Engineer: What surface does this nanobody cover on its target, a hydrogenase accessory protein from Hyphomicrobiales?

Target: MPPVAAPDLHPLVRRLSEAGAWPSVETLEDAATLDARDHFLFLPSHGKAHLESPDIAVVLPELVKALGGSEAIGIAIAGPKAEAALRETMSLALPAIVVLRAGQPVGAIARMRDWDEYLDKLRALLAAPSAATH

Starting nanobody: QVQLVESGGGMVQPGGSLRLSCAASGFSFSNSYMSWVRRAPGKGPEWVSSILPIGIVALYADSVKGRFTISRDNAKNTLYLQMNSLKPEDTALYYCAKALSFTTPTASDWGQGTQVTVSS

The predicted pose of the binder on its target:
């Protein structure tokens, strides 16, 4: 029986995440269970419909292809709790992409961007050294 | 300074074909998400199709899927829409758009449009 309640995710986001088998990161701790690749963690704006959410979902696999391919970069999708925690700690407008390395945020890109801006910013984050600084 | 100039519209009978073109200038076409949006008489804008910058990934409205093909030539800064099996309900002013949304008519820029009329 399908639920009657309004969907939490835009239907295209759900379809693409399912077709791509994107792991769900429900809590920040779940990010540590991802494999060793850097990951683009998609924060899809749970509970608040946003026109940009399906657009980012469409471009994510193409960004991965352009930036090194799926052997080098994984895609994951945040659940509502992980999204809320990252939004607060990183002061992010949603929807957004957070780059994870070894389960830790390296940086983020909020909102839908032009293609070359995505490539420039994500390439820089992929090249950045790991780790916290003070 | 963004300029989008559509062409290729005209009158055709049902079942006919047309190919629309859009010449783009004043922005980085090869890095831009592009779409076609149409406006039928007495109606608001309707998203038709979108294409990503690297060129092969495209989305279509259900009403045109299987009949229309969007394409782009980044070397010529040109967007295309091949329209086959045209129906009277496809009659509209067709706009080339620098897309802000891939499944809605929202765009940052669009041209003046080219008229497509499908009638017997």
């Amino acid at each position: 029986m399908p639920p009657v309640a309004a969907p939490d995710l835009h239907p295209l986001v759900r379809r693409l995440s399912e077709a791509g088998a994107w792991p769900s990161v429900e809590t920040l701790e779940d990010a540590a269970t991802l494999d060793a690749r850097d990951h683009f963690l998609f924060l899809p704006s749970h509970g608040k419909a946003h026109l940009e959410s399906p657009d980012i979902a469409v471009v994510l696999p193409e960004l991965v292809k352009a930036l090194g391919g799926s052997e080098a970069i994984g895609i994951a999708i945040a659940g509502p709790k992980a999204e809320a925690a990252l939004r607060e700690t990183m002061s992010l407008a949603l929807p957004a992409i957070v780059v994870l390395r070894a389960g830790q945020p390296v940086g983020a890109i909020a909102r839908m961007r032009d293609w070359d801006e995505y490539l420039d910013k994500l390439r820089a984050l992929l090249a950045a050294p790991s780790a916290a600084t003070h | 300074q963004v300029q989008l100039v559509e062409s290729g519209g005209g009158m055709v009978q049902p079942g006919g074909s047309l190919r629309l073109s859009c010449a783009a200038s004043g922005f980085s076409f090869s890095n831009s998400y592009m779409s076609w949006v149409r406006r039928a008489p007495g109606k608001g804008p309707e998203w038709v199709s979108s294409i990503l910058p690297i060129g092969i990934v495209a989305l279509y409205a259900d009403s045109v899927k299987g009949r229309f093909t969007i394409s782009r030539d980044n070397a010529k800064n040109t967007l295309y829409l091949q329209m086959n099996s045209l129906k009277p309900e496809d009659t509209a002013l067709y706009y080339c758009a620098k897309a802000l949304s891939f499944t809605t008519p929202t765009a940052s820029d669009w041209g003046q449009g080219t008229q497509v009329t499908v009638s017997s």

Analyst: It covers a hydrophobic patch formed by the target's Val58, Val59, Met112 and Trp115, bordered by acidic residues including Asp55, Glu62 and Asp116. All structures and binding outcomes here are computed, not measured. Numbering is sequential along each chain, with no antibody scheme. Each trial alters the baseline, the best nanobody so far, and only improvements carry forward.

Engineer: What happens with Ser28→Asn in CDR1 and Thr104→Gly in CDR3?

Analyst: Ser28 has no steady target contact, and Thr104 only grazes the target's Leu51. The pair is predicted to be tolerated, leaving the baseline unchanged. Neither new residue holds a contact, and binder Leu52 loses touch with target Val59. Both substituted positions seem peripheral.

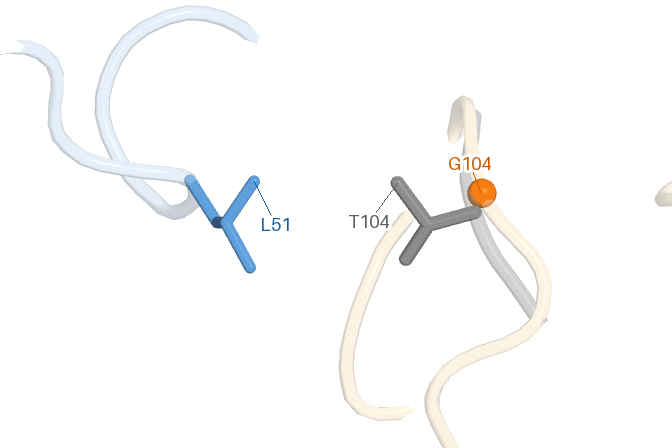
Thr104→Gly beside target Leu51, with the old side chain gray, the new residue orange and the target blue. Dashes in these pictures mark polar contacts in a single prediction; the text counts only contacts that most of the models share.

Engineer: And Pro53→Thr in CDR2?

Analyst: Pro53 rests against the target's Trp115. Predicted affinity falls, and no reliable pose emerges. Proline may both shape the loop and offer the indole a nonpolar surface.

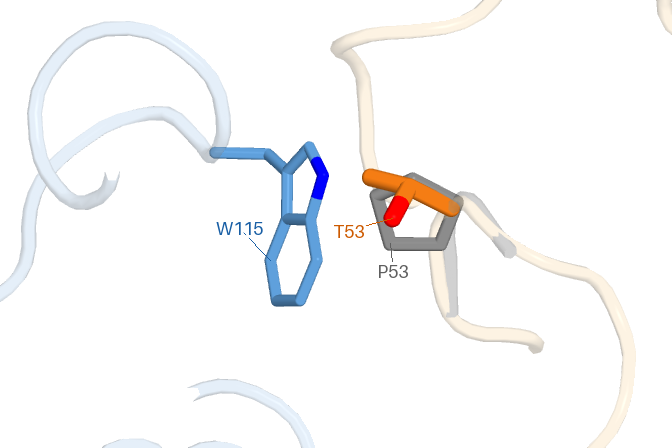
Pro53→Thr overlaid on the baseline pose, with target Trp115.

Engineer: What about Asn31→Ser in CDR1?

Analyst: Asn31 lies against the target's Asp116. Computed binding holds steady, so asparagine stays. Serine hydrogen-bonds to Asp116, while binder Leu52 loses contact with target Val59. An added hydrogen bond need not bring a net gain.

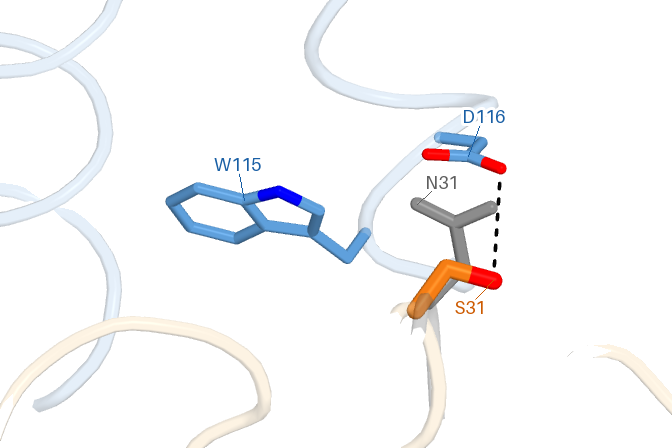
Asn31→Ser with target Trp115 and Asp116.

Engineer: How does Leu100→Asp in CDR3 fare?

Analyst: Leu100 just brushes the target's Asp55. The variant is less likely to bind, by the model. Its placement is uncertain, but a carboxylate may be unwelcome near that acidic border.

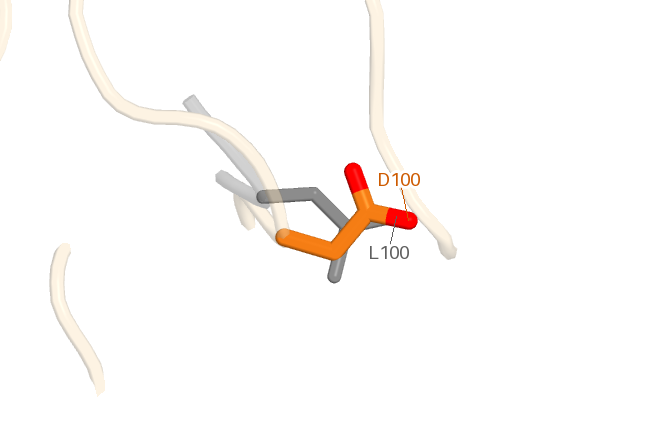
Leu100→Asp overlaid on the baseline pose, with no target residue close enough to draw.

Engineer: Suppose Tyr33→Phe in CDR1 comes with Leu52→Glu in CDR2?

Analyst: Tyr33 nestles among the target's Val59, Met112, Asp114 and Trp115 and hydrogen-bonds to its Arg113 backbone. Leu52 covers target Val58, Val59 and Glu62. The modelled interface deteriorates sharply, leaving no dependable pose. Losing the hydroxyl or putting an acid beside Glu62 could each be responsible.

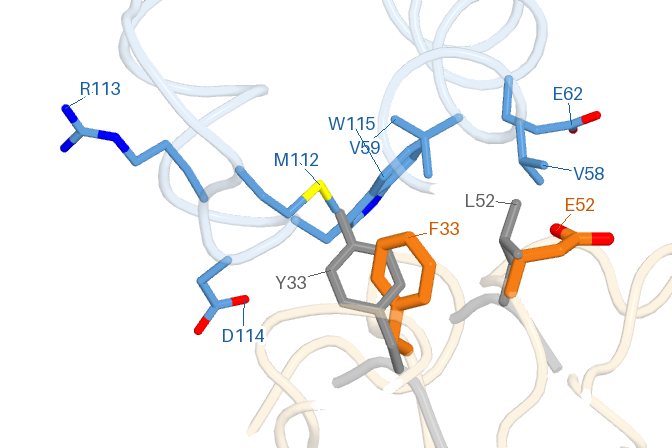
Tyr33→Phe and Leu52→Glu with target Val58, Val59, Glu62 and Arg113.

Engineer: And Asn31→Asp with Leu100→Phe?

Analyst: Asn31 meets the target's Asp116, and Leu100 skims its Asp55. Computed binding goes down. With no trustworthy pose, charge repulsion at binder position 31 and crowding at 100 remain guesses.

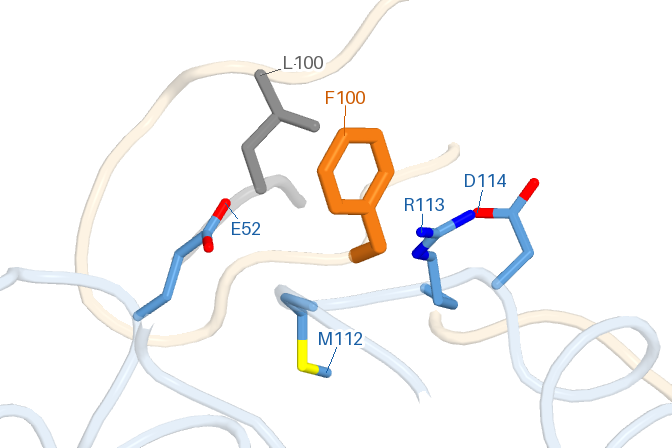
Leu100→Phe with target Glu52, Met112, Arg113 and Asp114.

Engineer: What does Phe102→Leu in CDR3 do?

Analyst: Phe102 contacts the target's Asp55, Val58, Val59 and Met112, and its backbone hydrogen-bonds to Asp55. Predicted affinity rises greatly, making this the baseline. Leucine keeps all of that except the Val59 contact. The contacts alone don't explain the gain; perhaps leucine fits more comfortably than a rigid ring.

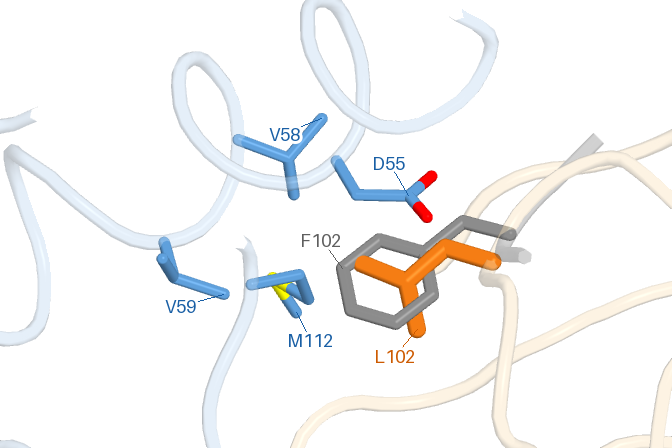
Phe102→Leu with target Asp55, Val58, Val59 and Met112.

Engineer: How about Asn31→Ile with Tyr33→Phe?

Analyst: Asn31 now touches the target's Trp115 and Asp116, and Tyr33 still bonds to its Arg113 backbone. The pair is predicted to be severely damaging, and the binder cannot be placed reliably. Both trials containing Phe33 suggest that the hydroxyl matters, though neither isolates it.

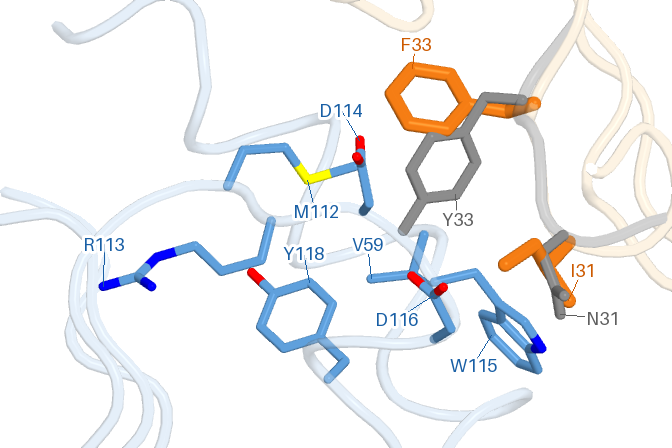
Tyr33→Phe and Asn31→Ile overlaid on the baseline pose, with target Arg113, Trp115 and Asp116.

Engineer: And Ile54→His with Ile56→Asp, both in CDR2?

Analyst: Ile54 leans on the target's Trp115, while Ile56 has no steady partner. The modelled interface improves, and both substitutions carry forward. His54 hardly reaches Trp115, Asp56 sits near the like-charged target Glu62, and binder Thr104 settles against target Leu51. These contacts offer no clear explanation.

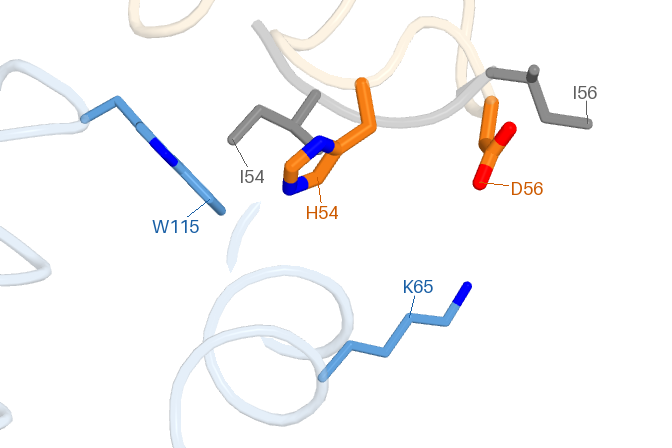
Ile54→His and Ile56→Asp with target Lys65 and Trp115.

Engineer: What follows from Tyr33→His with Leu102→Val?

Analyst: Tyr33 spans the target's Val59 and Met112 through Trp115, while Leu102 meets its Asp55, Val58 and Met112. Computed binding goes down steeply. His33 retains only Trp115, and Val102 keeps the backbone bond to Asp55 but loses Met112. The shorter side chains probably leave the patch underfilled.

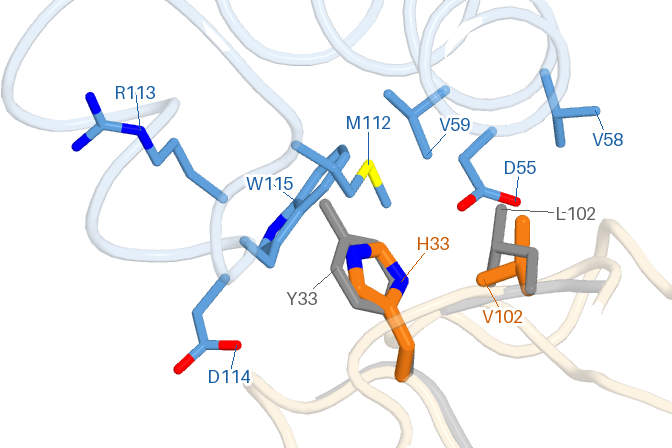
Tyr33→His and Leu102→Val with target Asp55, Val58, Met112 and Trp115.

Engineer: What about Thr106→Arg in CDR3?

Analyst: Thr106 makes no lasting target contact. The variant is more likely to bind, by the model, and becomes the baseline. Arginine forms a salt bridge with target Glu52, although binder Asn31 loses target Asp116. A long, positive side chain plausibly reaches an acid that threonine cannot.

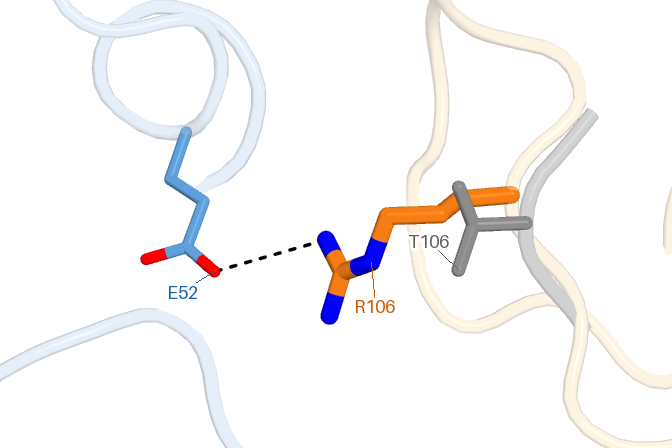
Thr106→Arg with target Glu52.

Engineer: And His54→Ser with Thr103→Phe in CDR3?

Analyst: His54 grazes the target's Trp115, and Thr103 hydrogen-bonds to its Asp55 through both backbone and side chain. Predicted affinity rises, so both substitutions join the baseline. Ser54 hydrogen-bonds to target Glu62, and Phe103 lies across target Leu12, Pro54, Asp55 and Val58. Binder Asn31 and Leu52 regain target Asp116 and Val59, respectively. Hydrogen bonds from binder Tyr33 to the target's Trp115 backbone and from binder Ser101 to Asp55 disappear, as does Thr104's contact with target Leu51. Burying more nonpolar surface may outweigh those losses, but neither substitution earns sole credit.

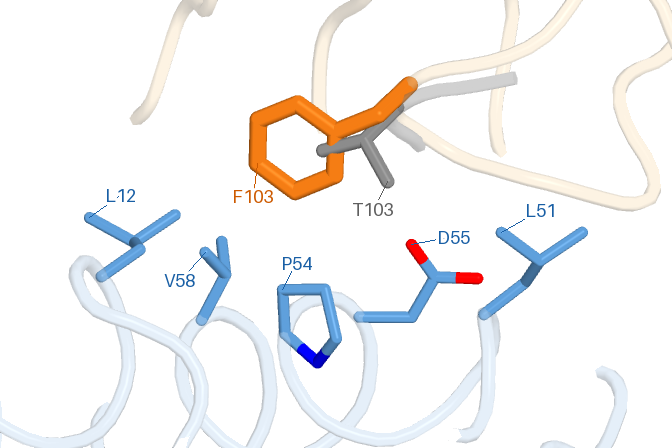
Thr103→Phe with target Leu12, Leu51, Pro54, Asp55 and Val58.

Engineer: How do Tyr33→Leu and Phe103→Met fare?

Analyst: Tyr33 engages the target's loop around Arg113, and Phe103 covers the patch around its Pro54. The modelled interface deteriorates badly, with no credible pose. Flat rings may suit both sites, and leucine cannot supply tyrosine's hydrogen bond.

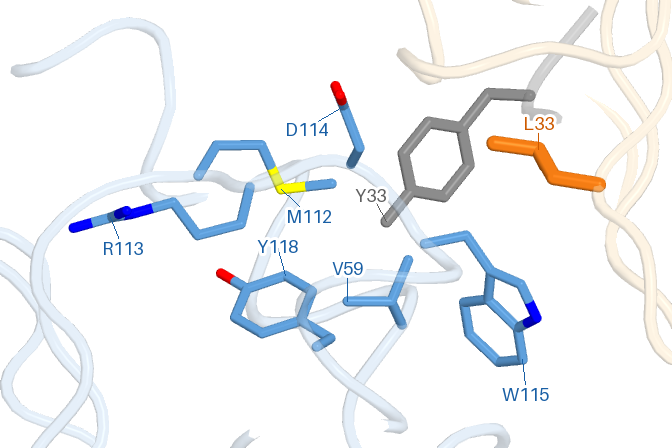
Tyr33→Leu with target Val59, Met112, Arg113 and Trp115.

Engineer: What about Pro53→Val with Leu102→Ser?

Analyst: Pro53 touches the target's Trp115, and Leu102 its Asp55, Val58 and Met112. This variant is far less likely to bind, by the model. Its pose is unresolved, but serine may be too small and polar, and valine may loosen CDR2.

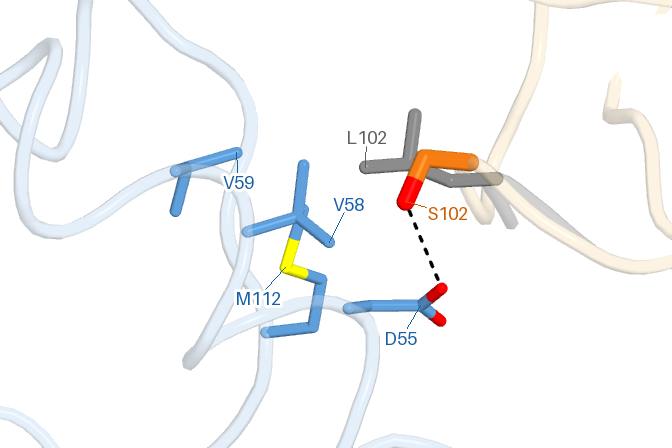
Leu102→Ser with target Asp55, Val58, Val59 and Met112.

Engineer: And Pro53→Thr with Leu102→Asp?

Analyst: The same contacts are at stake. Predicted affinity falls sharply, and no convincing arrangement appears. Thr53 is already unfavorable alone on the starting design, and Asp102 probably adds repulsion from target Asp55.

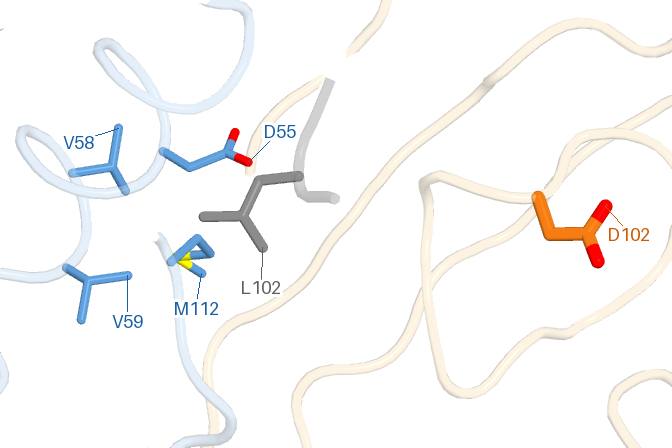
Leu102→Asp overlaid on the baseline pose, with target Asp55, Val58, Val59 and Met112.

Engineer: What do Asn31→Tyr and Ser54→Asn do?

Analyst: Asn31 rests on the target's Trp115 and Asp116, and Ser54 bonds to its Glu62. The pair is predicted to be damaging. Tyr31 keeps both partners, while Asn54 only brushes Glu62. The lost hydrogen bond is a plausible cause, though tyrosine's bulk could contribute.

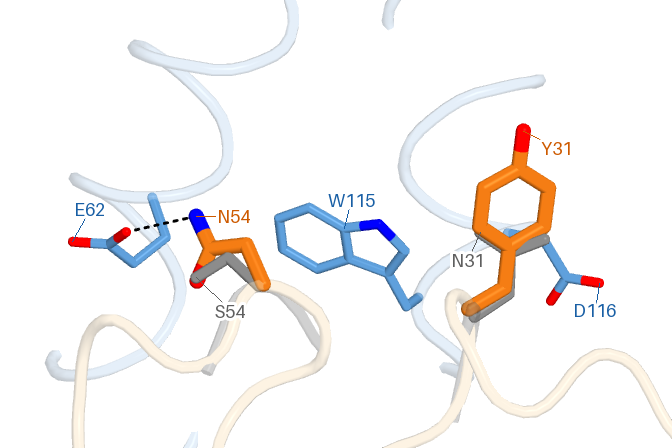
Asn31→Tyr and Ser54→Asn with target Glu62, Trp115 and Asp116.

Engineer: And Tyr33→Arg with Pro53→Ser?

Analyst: Both original residues touch the target's Trp115, and Tyr33 also engages its Val59 and Met112 through Asp114. Computed binding goes down a long way. The pose is uncertain, but these polar replacements probably cover the hydrophobic patch poorly.

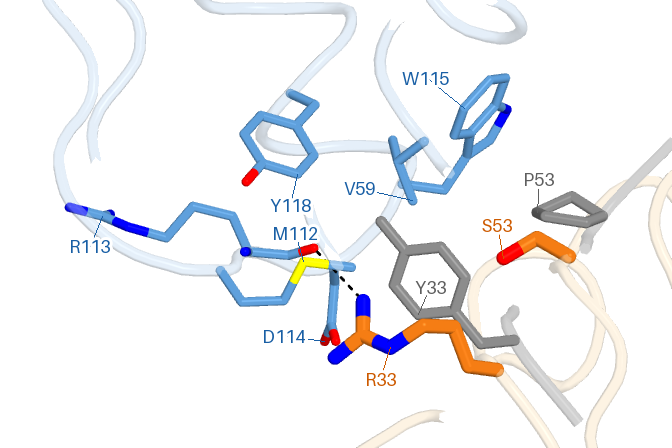
Tyr33→Arg and Pro53→Ser with target Val59, Met112, Arg113 and Trp115.

Engineer: Which design ranks highest overall?

Analyst: The one carrying Ile54→Ser, Ile56→Asp, Phe102→Leu, Thr103→Phe and Thr106→Arg. Its interface is confidently modelled, and its predicted affinity is far above the starting design's.

Its sequence: QVQLVESGGGMVQPGGSLRLSCAASGFSFSNSYMSWVRRAPGKGPEWVSSILPSGDVALYADSVKGRFTISRDNAKNTLYLQMNSLKPEDTALYYCAKALSLFTPRASDWGQGTQVTVSS

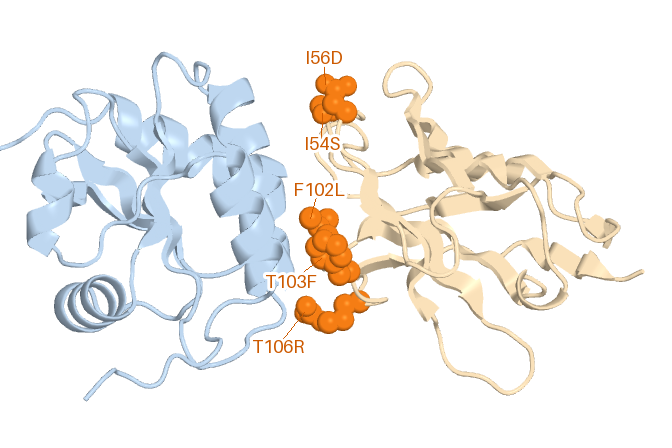
The whole final complex, with the target pale blue, the binder pale orange and side chains that differ from the start as orange spheres.

Engineer: So what does this target want from a binder?

Analyst: The predictions favor a well-fitted hydrophobic center. On the binder, that means Tyr33 bonding to the target's Arg113 backbone, Pro53 against its Trp115, and Leu52, Leu59, Leu102 and Phe103 around its Val58. Leucine at 102 has the clearest support, outranking the larger phenylalanine in a direct comparison.

At the rim they favor polar partners: binder Asn31 against target Asp116, Ser54 bonding to target Glu62, and Asp56, which forms a salt bridge with target Lys65 in the final complex despite lying near Glu62. Arginine at binder position 106 is also favored, though its bridge to target Glu52 is not among the final contacts.

They disfavor threonine at binder position 53 and aspartate at 100. On the evidence of paired substitutions, they also argue against replacing Tyr33, putting an acid at 52 or 102, or shrinking 102 below leucine.